Mutating a minibinder against AcrR

A tryptophan near the C-terminus was the most distinctive residue of this site on AcrR, a protein from Pseudomonadota. The rest of the site was mostly helical and rich in aliphatic and aromatic side chains, with some charged and polar residues among them.

The target sequence was: MKKNLNFVVKESITEALLRLMAKKNFDEINITAITELAGVSRISFYRNFDSKEDVLIKYMYVRAKELYKPFESQDVSVRDKLIGMFKSIEGMEDIINLLYAQNLSHIFLQYFNFVRGAKPEQENLDAYQNSIVVGVCFGALDEWIKRGRQETPEQMVDLLQNVIWGFVKE

The starting binder, 79 residues long, was: SEDEILIRIYEKLKRQGLADPNFQELFREFQRARAANNGSPDSRRRYERVSRRLALAPALTIFVFGAFLSFFGDDDLLA

None of these binders was made or assayed, so every structure and binding effect here is a prediction. Each design was built from, and compared with, the best one found up to that point, which I call the parent sequence.

With Phe65Leu applied, predicted binding to the target was greatly reduced. In the binder's third helix, Phe65 had rested against target Leu82, Leu160, Gln161 and Ile164. Leucine kept the aliphatic partners but lost Gln161. It probably filled this space less completely than the ring, despite being hydrophobic too.

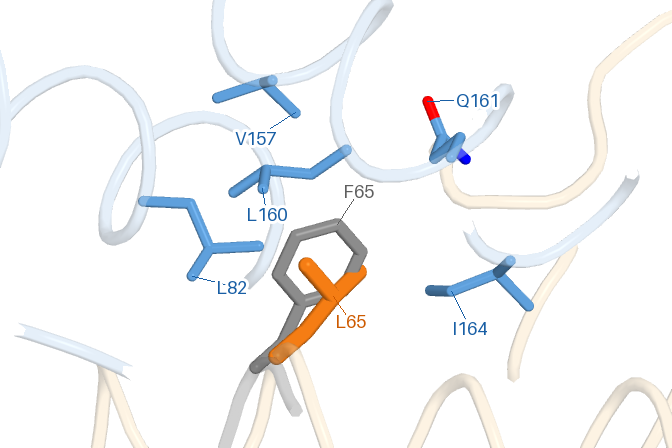
Phe65Leu, with the old side chain in gray, the new one in orange, and target Leu82, Val157, Leu160, Gln161 and Ile164 in blue. Throughout, dashed lines are the polar contacts of just the one model drawn; some don't hold up in repeat predictions, and the text doesn't count them.

What Phe63Ile with Asp74Leu did to modelled binding, relative to the parent sequence, was reduce it. Phe63, in the third helix, had touched target Ile132 and Val136. Asp74, in the following loop, had made a hydrogen bond to target Tyr68 and a salt bridge to target Lys81. Neither replacement held a lasting contact, so either could have contributed to the loss.

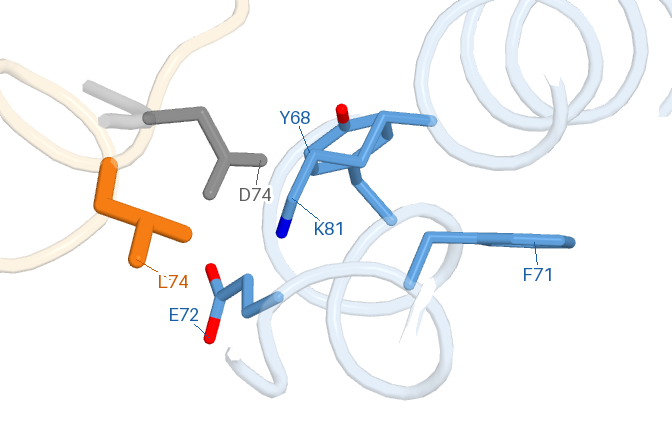
Asp74Leu beside target Tyr68, Phe71, Glu72 and Lys81.

Once Ala19Ser was in the sequence, expected affinity was essentially unchanged. This loop position only grazed target Gln161 with either side chain, so the added hydroxyl apparently had little to do. Binder Phe23 picked up a contact with target Trp165, but the starting binder remained the parent sequence.

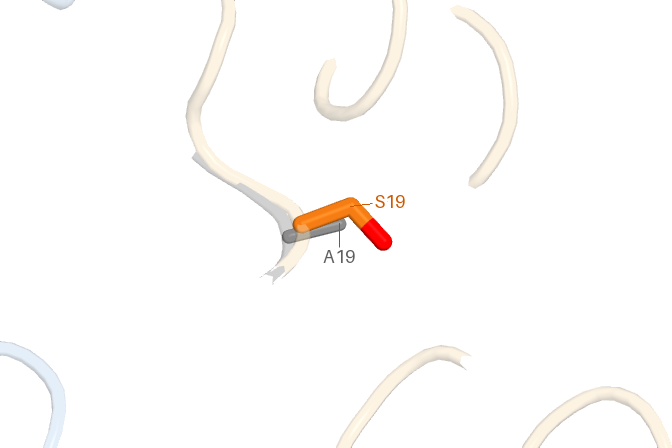
Ala19Ser, with no target residue near enough to be drawn.

Predicted affinity following Leu77Phe, with the parent sequence as reference, increased. Both side chains lay against target Val78 from the binder's C-terminal loop, and elsewhere binder Phe72 lost touch with target Ser88. The broader ring may have covered the valine better, although no new partner appeared to explain the gain. Leu77Phe was carried forward.

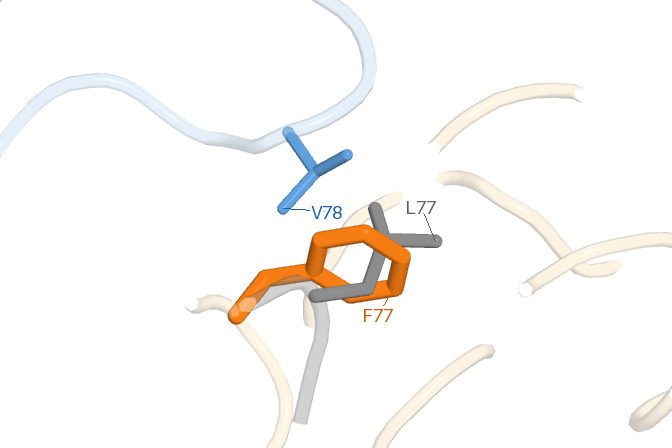
Leu77Phe next to target Val78.

The Asn22Glu variant was predicted to bind far less tightly than the parent sequence. Asn22, in the binder's second helix, had leaned on target Trp165. Glutamate kept that contact and even added a hydrogen bond to it, so the contacts did not explain the drop. One possibility was the cost of partly shielding a negative charge from water.

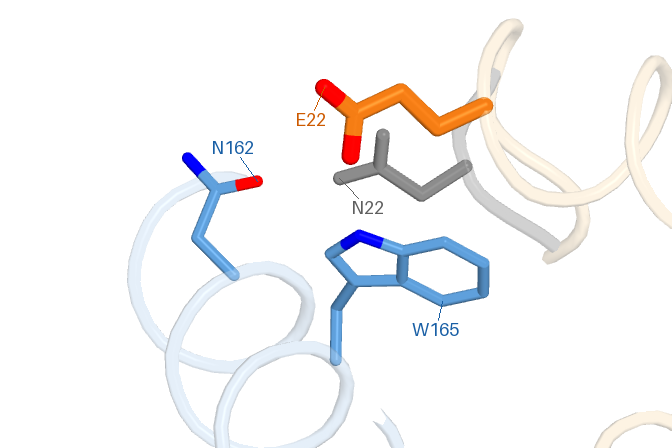
Asn22Glu with target Asn162 and Trp165.

With Asp74Tyr applied, computed binding was sharply reduced. The tyrosine still touched target Lys81, but the binder loop lost both its salt bridge to that lysine and its hydrogen bond to target Tyr68. Leucine had forfeited the same interactions, which suggested that these partners suited a small carboxylate better than a bulky neutral group.

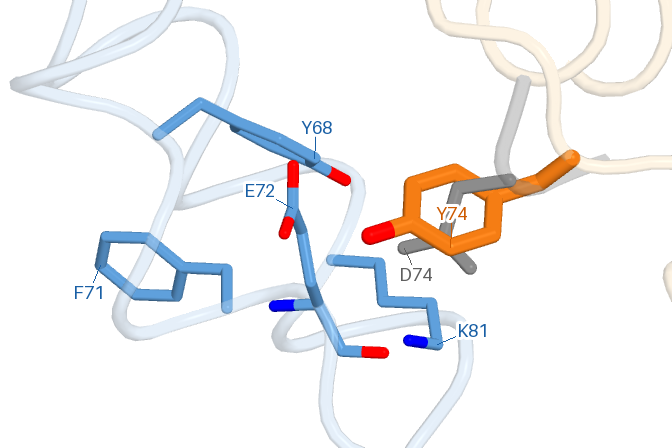
Asp74Tyr among target Tyr68, Phe71, Glu72 and Lys81.

Thr61Leu with Ala67Gly did essentially nothing to predicted binding. Both lay in the third helix, where Leu61 settled against target Ile164, which threonine had only brushed. Gly67 gave up alanine's packing on target Val133 and merely skimmed that residue and Cys137. The changes may have cancelled or may each have mattered little, and the pair was not adopted.

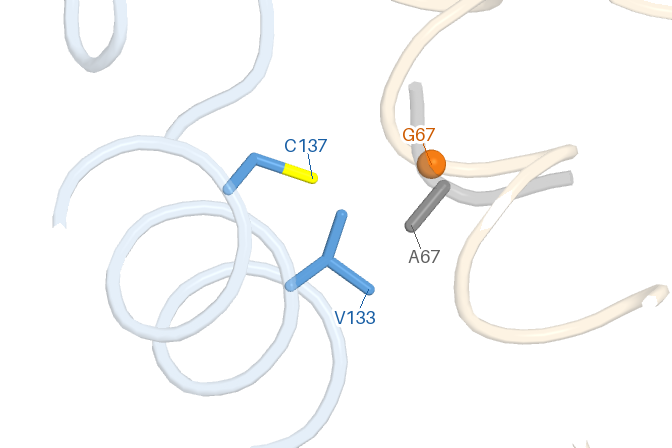
Ala67Gly facing target Val133 and Cys137.

Once Leu69Arg and Ser70Asn were in the sequence, predicted affinity was much lower. In the third helix, Leu69 had packed against target Lys81 and Leu82, while Ser70 had hydrogen bonded to target Arg116. The variant could not be placed reliably on the target, so its contacts were unknown. An arginine beside a lysine and a leucine was plausibly unfavorable, but its effect could not be separated from that of Ser70Asn.

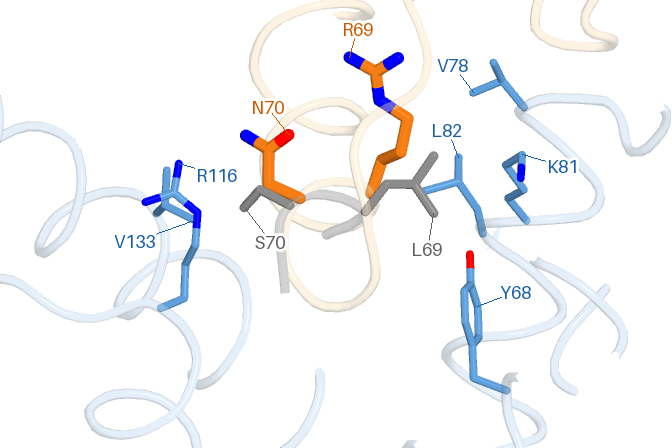
Leu69Arg and Ser70Asn with target Tyr68, Val78, Lys81, Leu82, Arg116 and Val133.

Modelled affinity following Leu60Val and Phe72Tyr, both in the third helix, decreased steeply against the parent sequence. The shorter Val60 still reached target Ile164. Tyr72 kept the ring's contacts with target Ala64, Tyr68 and Met85 and added a hydrogen bond to Ser88. Elsewhere, binder Arg53 lost its hydrogen bond to the backbone of target Val168. This design alone could not divide the loss between the mutations.

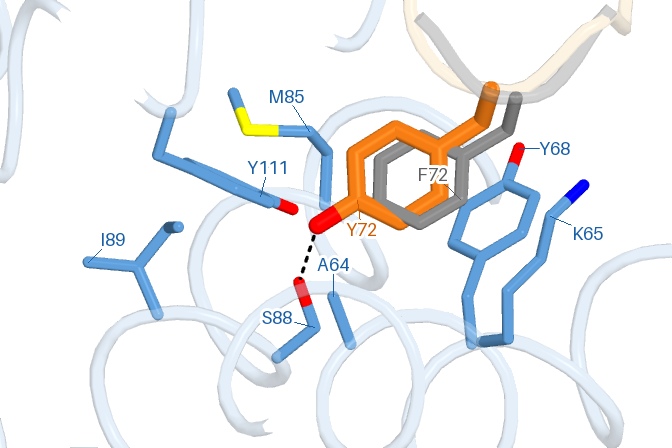
Phe72Tyr surrounded by target Ala64, Lys65, Tyr68, Met85, Ser88, Ile89 and Tyr111.

The variant with Phe72Tyr alone was predicted to bind less tightly than the parent sequence. The hydrogen bond to target Ser88 formed again, but perhaps did not repay the cost of burying a hydroxyl among largely nonpolar neighbors. The drop was smaller than for the pair, implying that Leu60Val had done further harm there, possibly because valine is shorter and less suited to a helix.

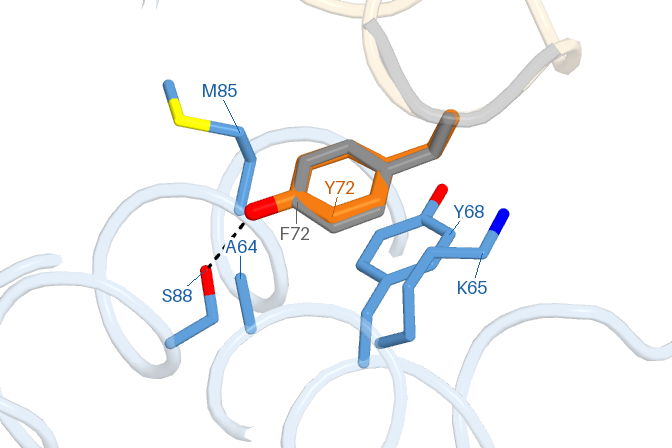
Phe72Tyr with target Ala64, Lys65, Tyr68, Met85 and Ser88.

With Asn22Phe applied, expected binding was reduced. The new ring lay on target Trp165, as asparagine had. Binder Asp20 and Ala57 gained contact with that tryptophan while binder Leu26 lost it, so the extra bulk seemed to rearrange the local packing. Taken with the glutamate result, this pointed to a preference for a small, neutral polar residue here.

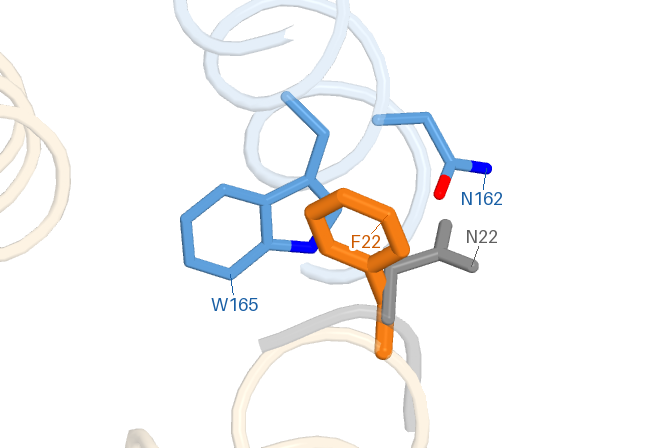
Asn22Phe beside target Asn162 and Trp165.

What Leu56Met with Phe63Ile did to computed binding was reduce it greatly. In the third helix, Met56 kept leucine's contact with target Val168 and extended to Phe167. Ile63 found no stable partner, whereas Phe63 had lightly touched target Ile132 and Val136 in this parent sequence. Binder Phe72 also lost target Ala64. Both designs containing Phe63Ile had now lost ground, though neither isolated it.

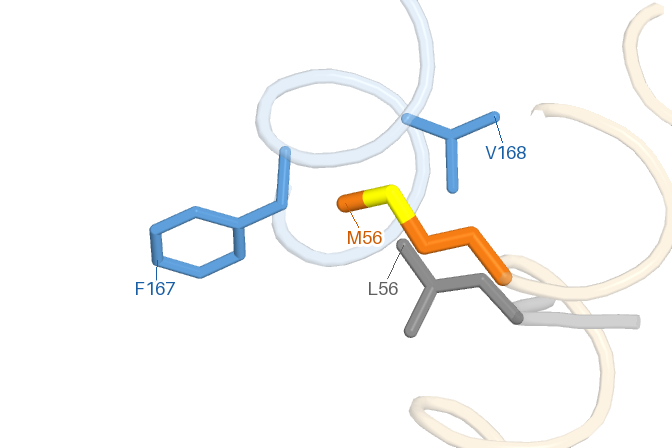
Leu56Met near target Phe167 and Val168.

Once Ala57Tyr and Ala67Gly were in the sequence, predicted affinity was higher. From the third helix, Ala57 had reached only target Val168, but tyrosine spread across Ile164, Trp165 and Val168. Gly67 again only skimmed target Val133 and Cys137. Binder Asn22 gained a hydrogen bond to target Asn162, and binder Arg53 moved its hydrogen bond from the backbone of target Val168 to that of Lys169. A large ring covering hydrophobic surface was a plausible explanation, but Ala57Tyr was never tried alone. Both mutations joined Leu77Phe in the parent sequence.

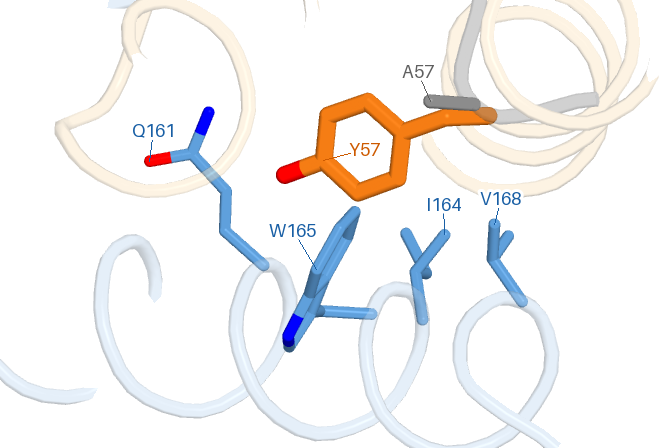
Ala57Tyr with target Gln161, Ile164, Trp165 and Val168.

Expected affinity following Thr61Leu, with this new parent sequence as reference, was maintained. Leucine once more made firmer contact with target Ile164. Binder Asp20 gained a hydrogen bond to target Gln161, while binder Asn22 lost its bond to target Asn162. Extra packing perhaps added little because binder Tyr57, Leu60 and Val64 already covered that isoleucine. The mutation was left out.

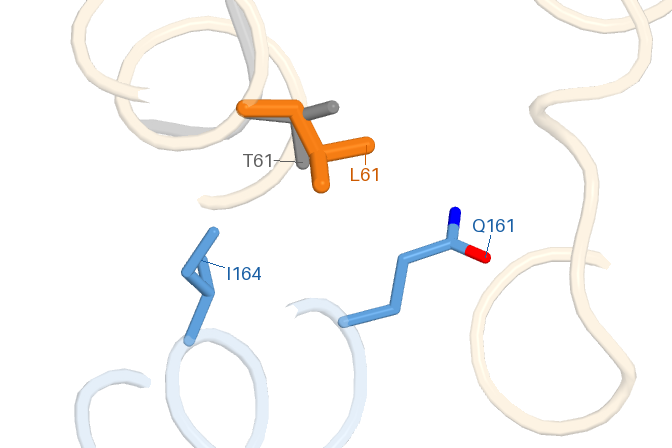
Thr61Leu alongside target Gln161 and Ile164.

The variant carrying Arg53Phe and Leu60Pro was modelled as binding far less tightly than the parent sequence. Phe53 touched target Trp165, giving up arginine's contacts with Val168 and Lys169, including the hydrogen bond to the backbone. Pro60 met target Val168 instead of Ile164, and binder Tyr57 also lost that isoleucine. Proline lacks the backbone NH that a helix relies on and may have distorted the third helix, although either mutation could have been costly.

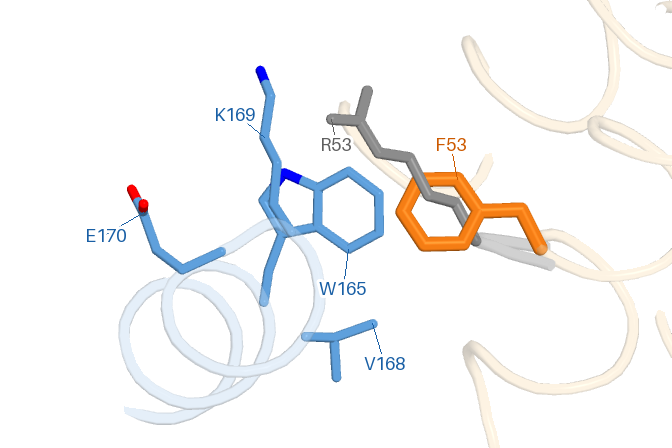
Arg53Phe with target Trp165, Val168, Lys169 and Glu170.

With Glu29Arg and Asp76Asn applied, predicted binding stayed about level. Position 29, in the binder's second helix, had no persistent partner with either charge. In the C-terminal loop, Asn76 just brushed target Gln74, where aspartate had made no lasting contact. Both positions seemed too peripheral to matter much, and the parent sequence was kept.

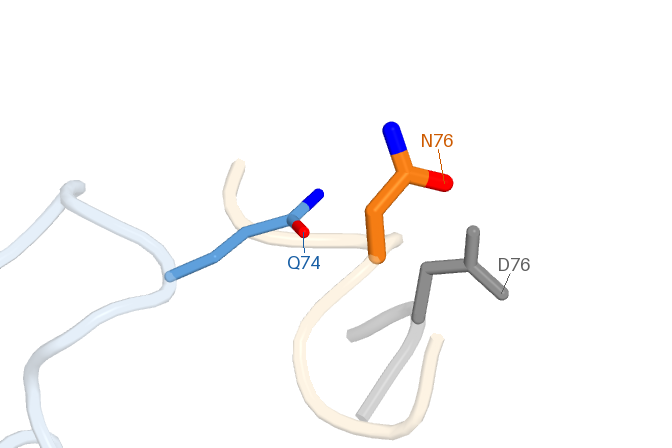
Asp76Asn near target Gln74.

Glu29Arg on its own did essentially nothing to modelled binding and was not retained. Neither glutamate nor arginine engaged the target steadily, which probably explained why even a charge reversal was tolerated.

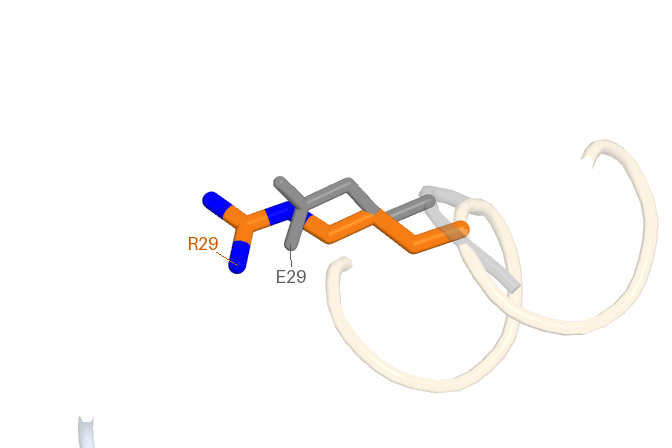
Glu29Arg, with no target residue close enough to show.

The best design overall carried Ala57Tyr, Ala67Gly and Leu77Phe. It was predicted to bind far better than the starting binder, and its interface was modelled with confidence.

Its sequence was: SEDEILIRIYEKLKRQGLADPNFQELFREFQRARAANNGSPDSRRRYERVSRRLALYPALTIFVFGGFLSFFGDDDFLA

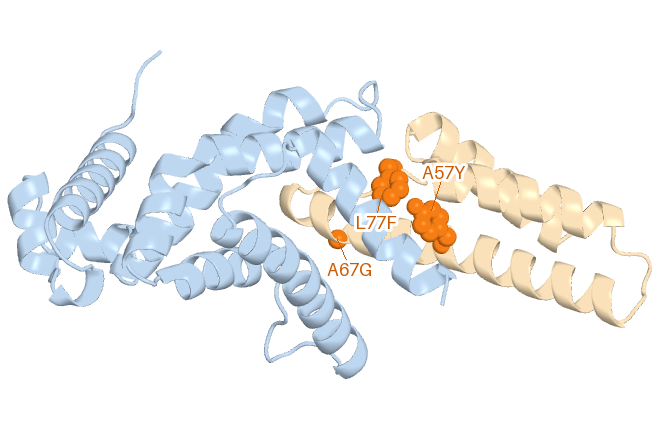
The whole final complex, with the target in pale blue, the binder in pale orange and the side chains that differ from the start as orange spheres.

Against this target, the predictions favored a hydrophobic third helix rich in aromatic rings. Binder Phe65 lay on target Leu82, Leu160 and Gln161, and binder Phe72 on target Ala64, Tyr68 and Met85. Phenylalanine did better than leucine at the first position and better than tyrosine at the second. Binder Phe68 and Phe71 also packed extensively, around target Met85 and Cys137 and around target Phe112 and Val133 respectively, but were never varied. Both gains came in designs that added a ring over hydrophobic surface: binder Phe77 on target Val78, and binder Tyr57, accompanied by Gly67, on target Ile164, Trp165 and Val168.

Among the binder's polar positions, the predictions favored aspartate at 74, facing target Tyr68 and Lys81, and asparagine at 22, beside target Trp165. They also supported keeping binder Arg53, Leu56, Leu60, Phe63, Leu69 and Ser70, though that evidence came from paired mutations. Binder positions 19, 29, 61 and 76 tolerated the changes tried without benefit. The changes to avoid were shrinking a well-packed ring, trading the salt bridge for bulk, and probably putting proline or a charge into the helix's hydrophobic face. A new hydrogen bond was not enough to justify a polar group there or a charge beside the tryptophan, since binder Tyr72 and Glu22 each formed one and still lowered predicted binding.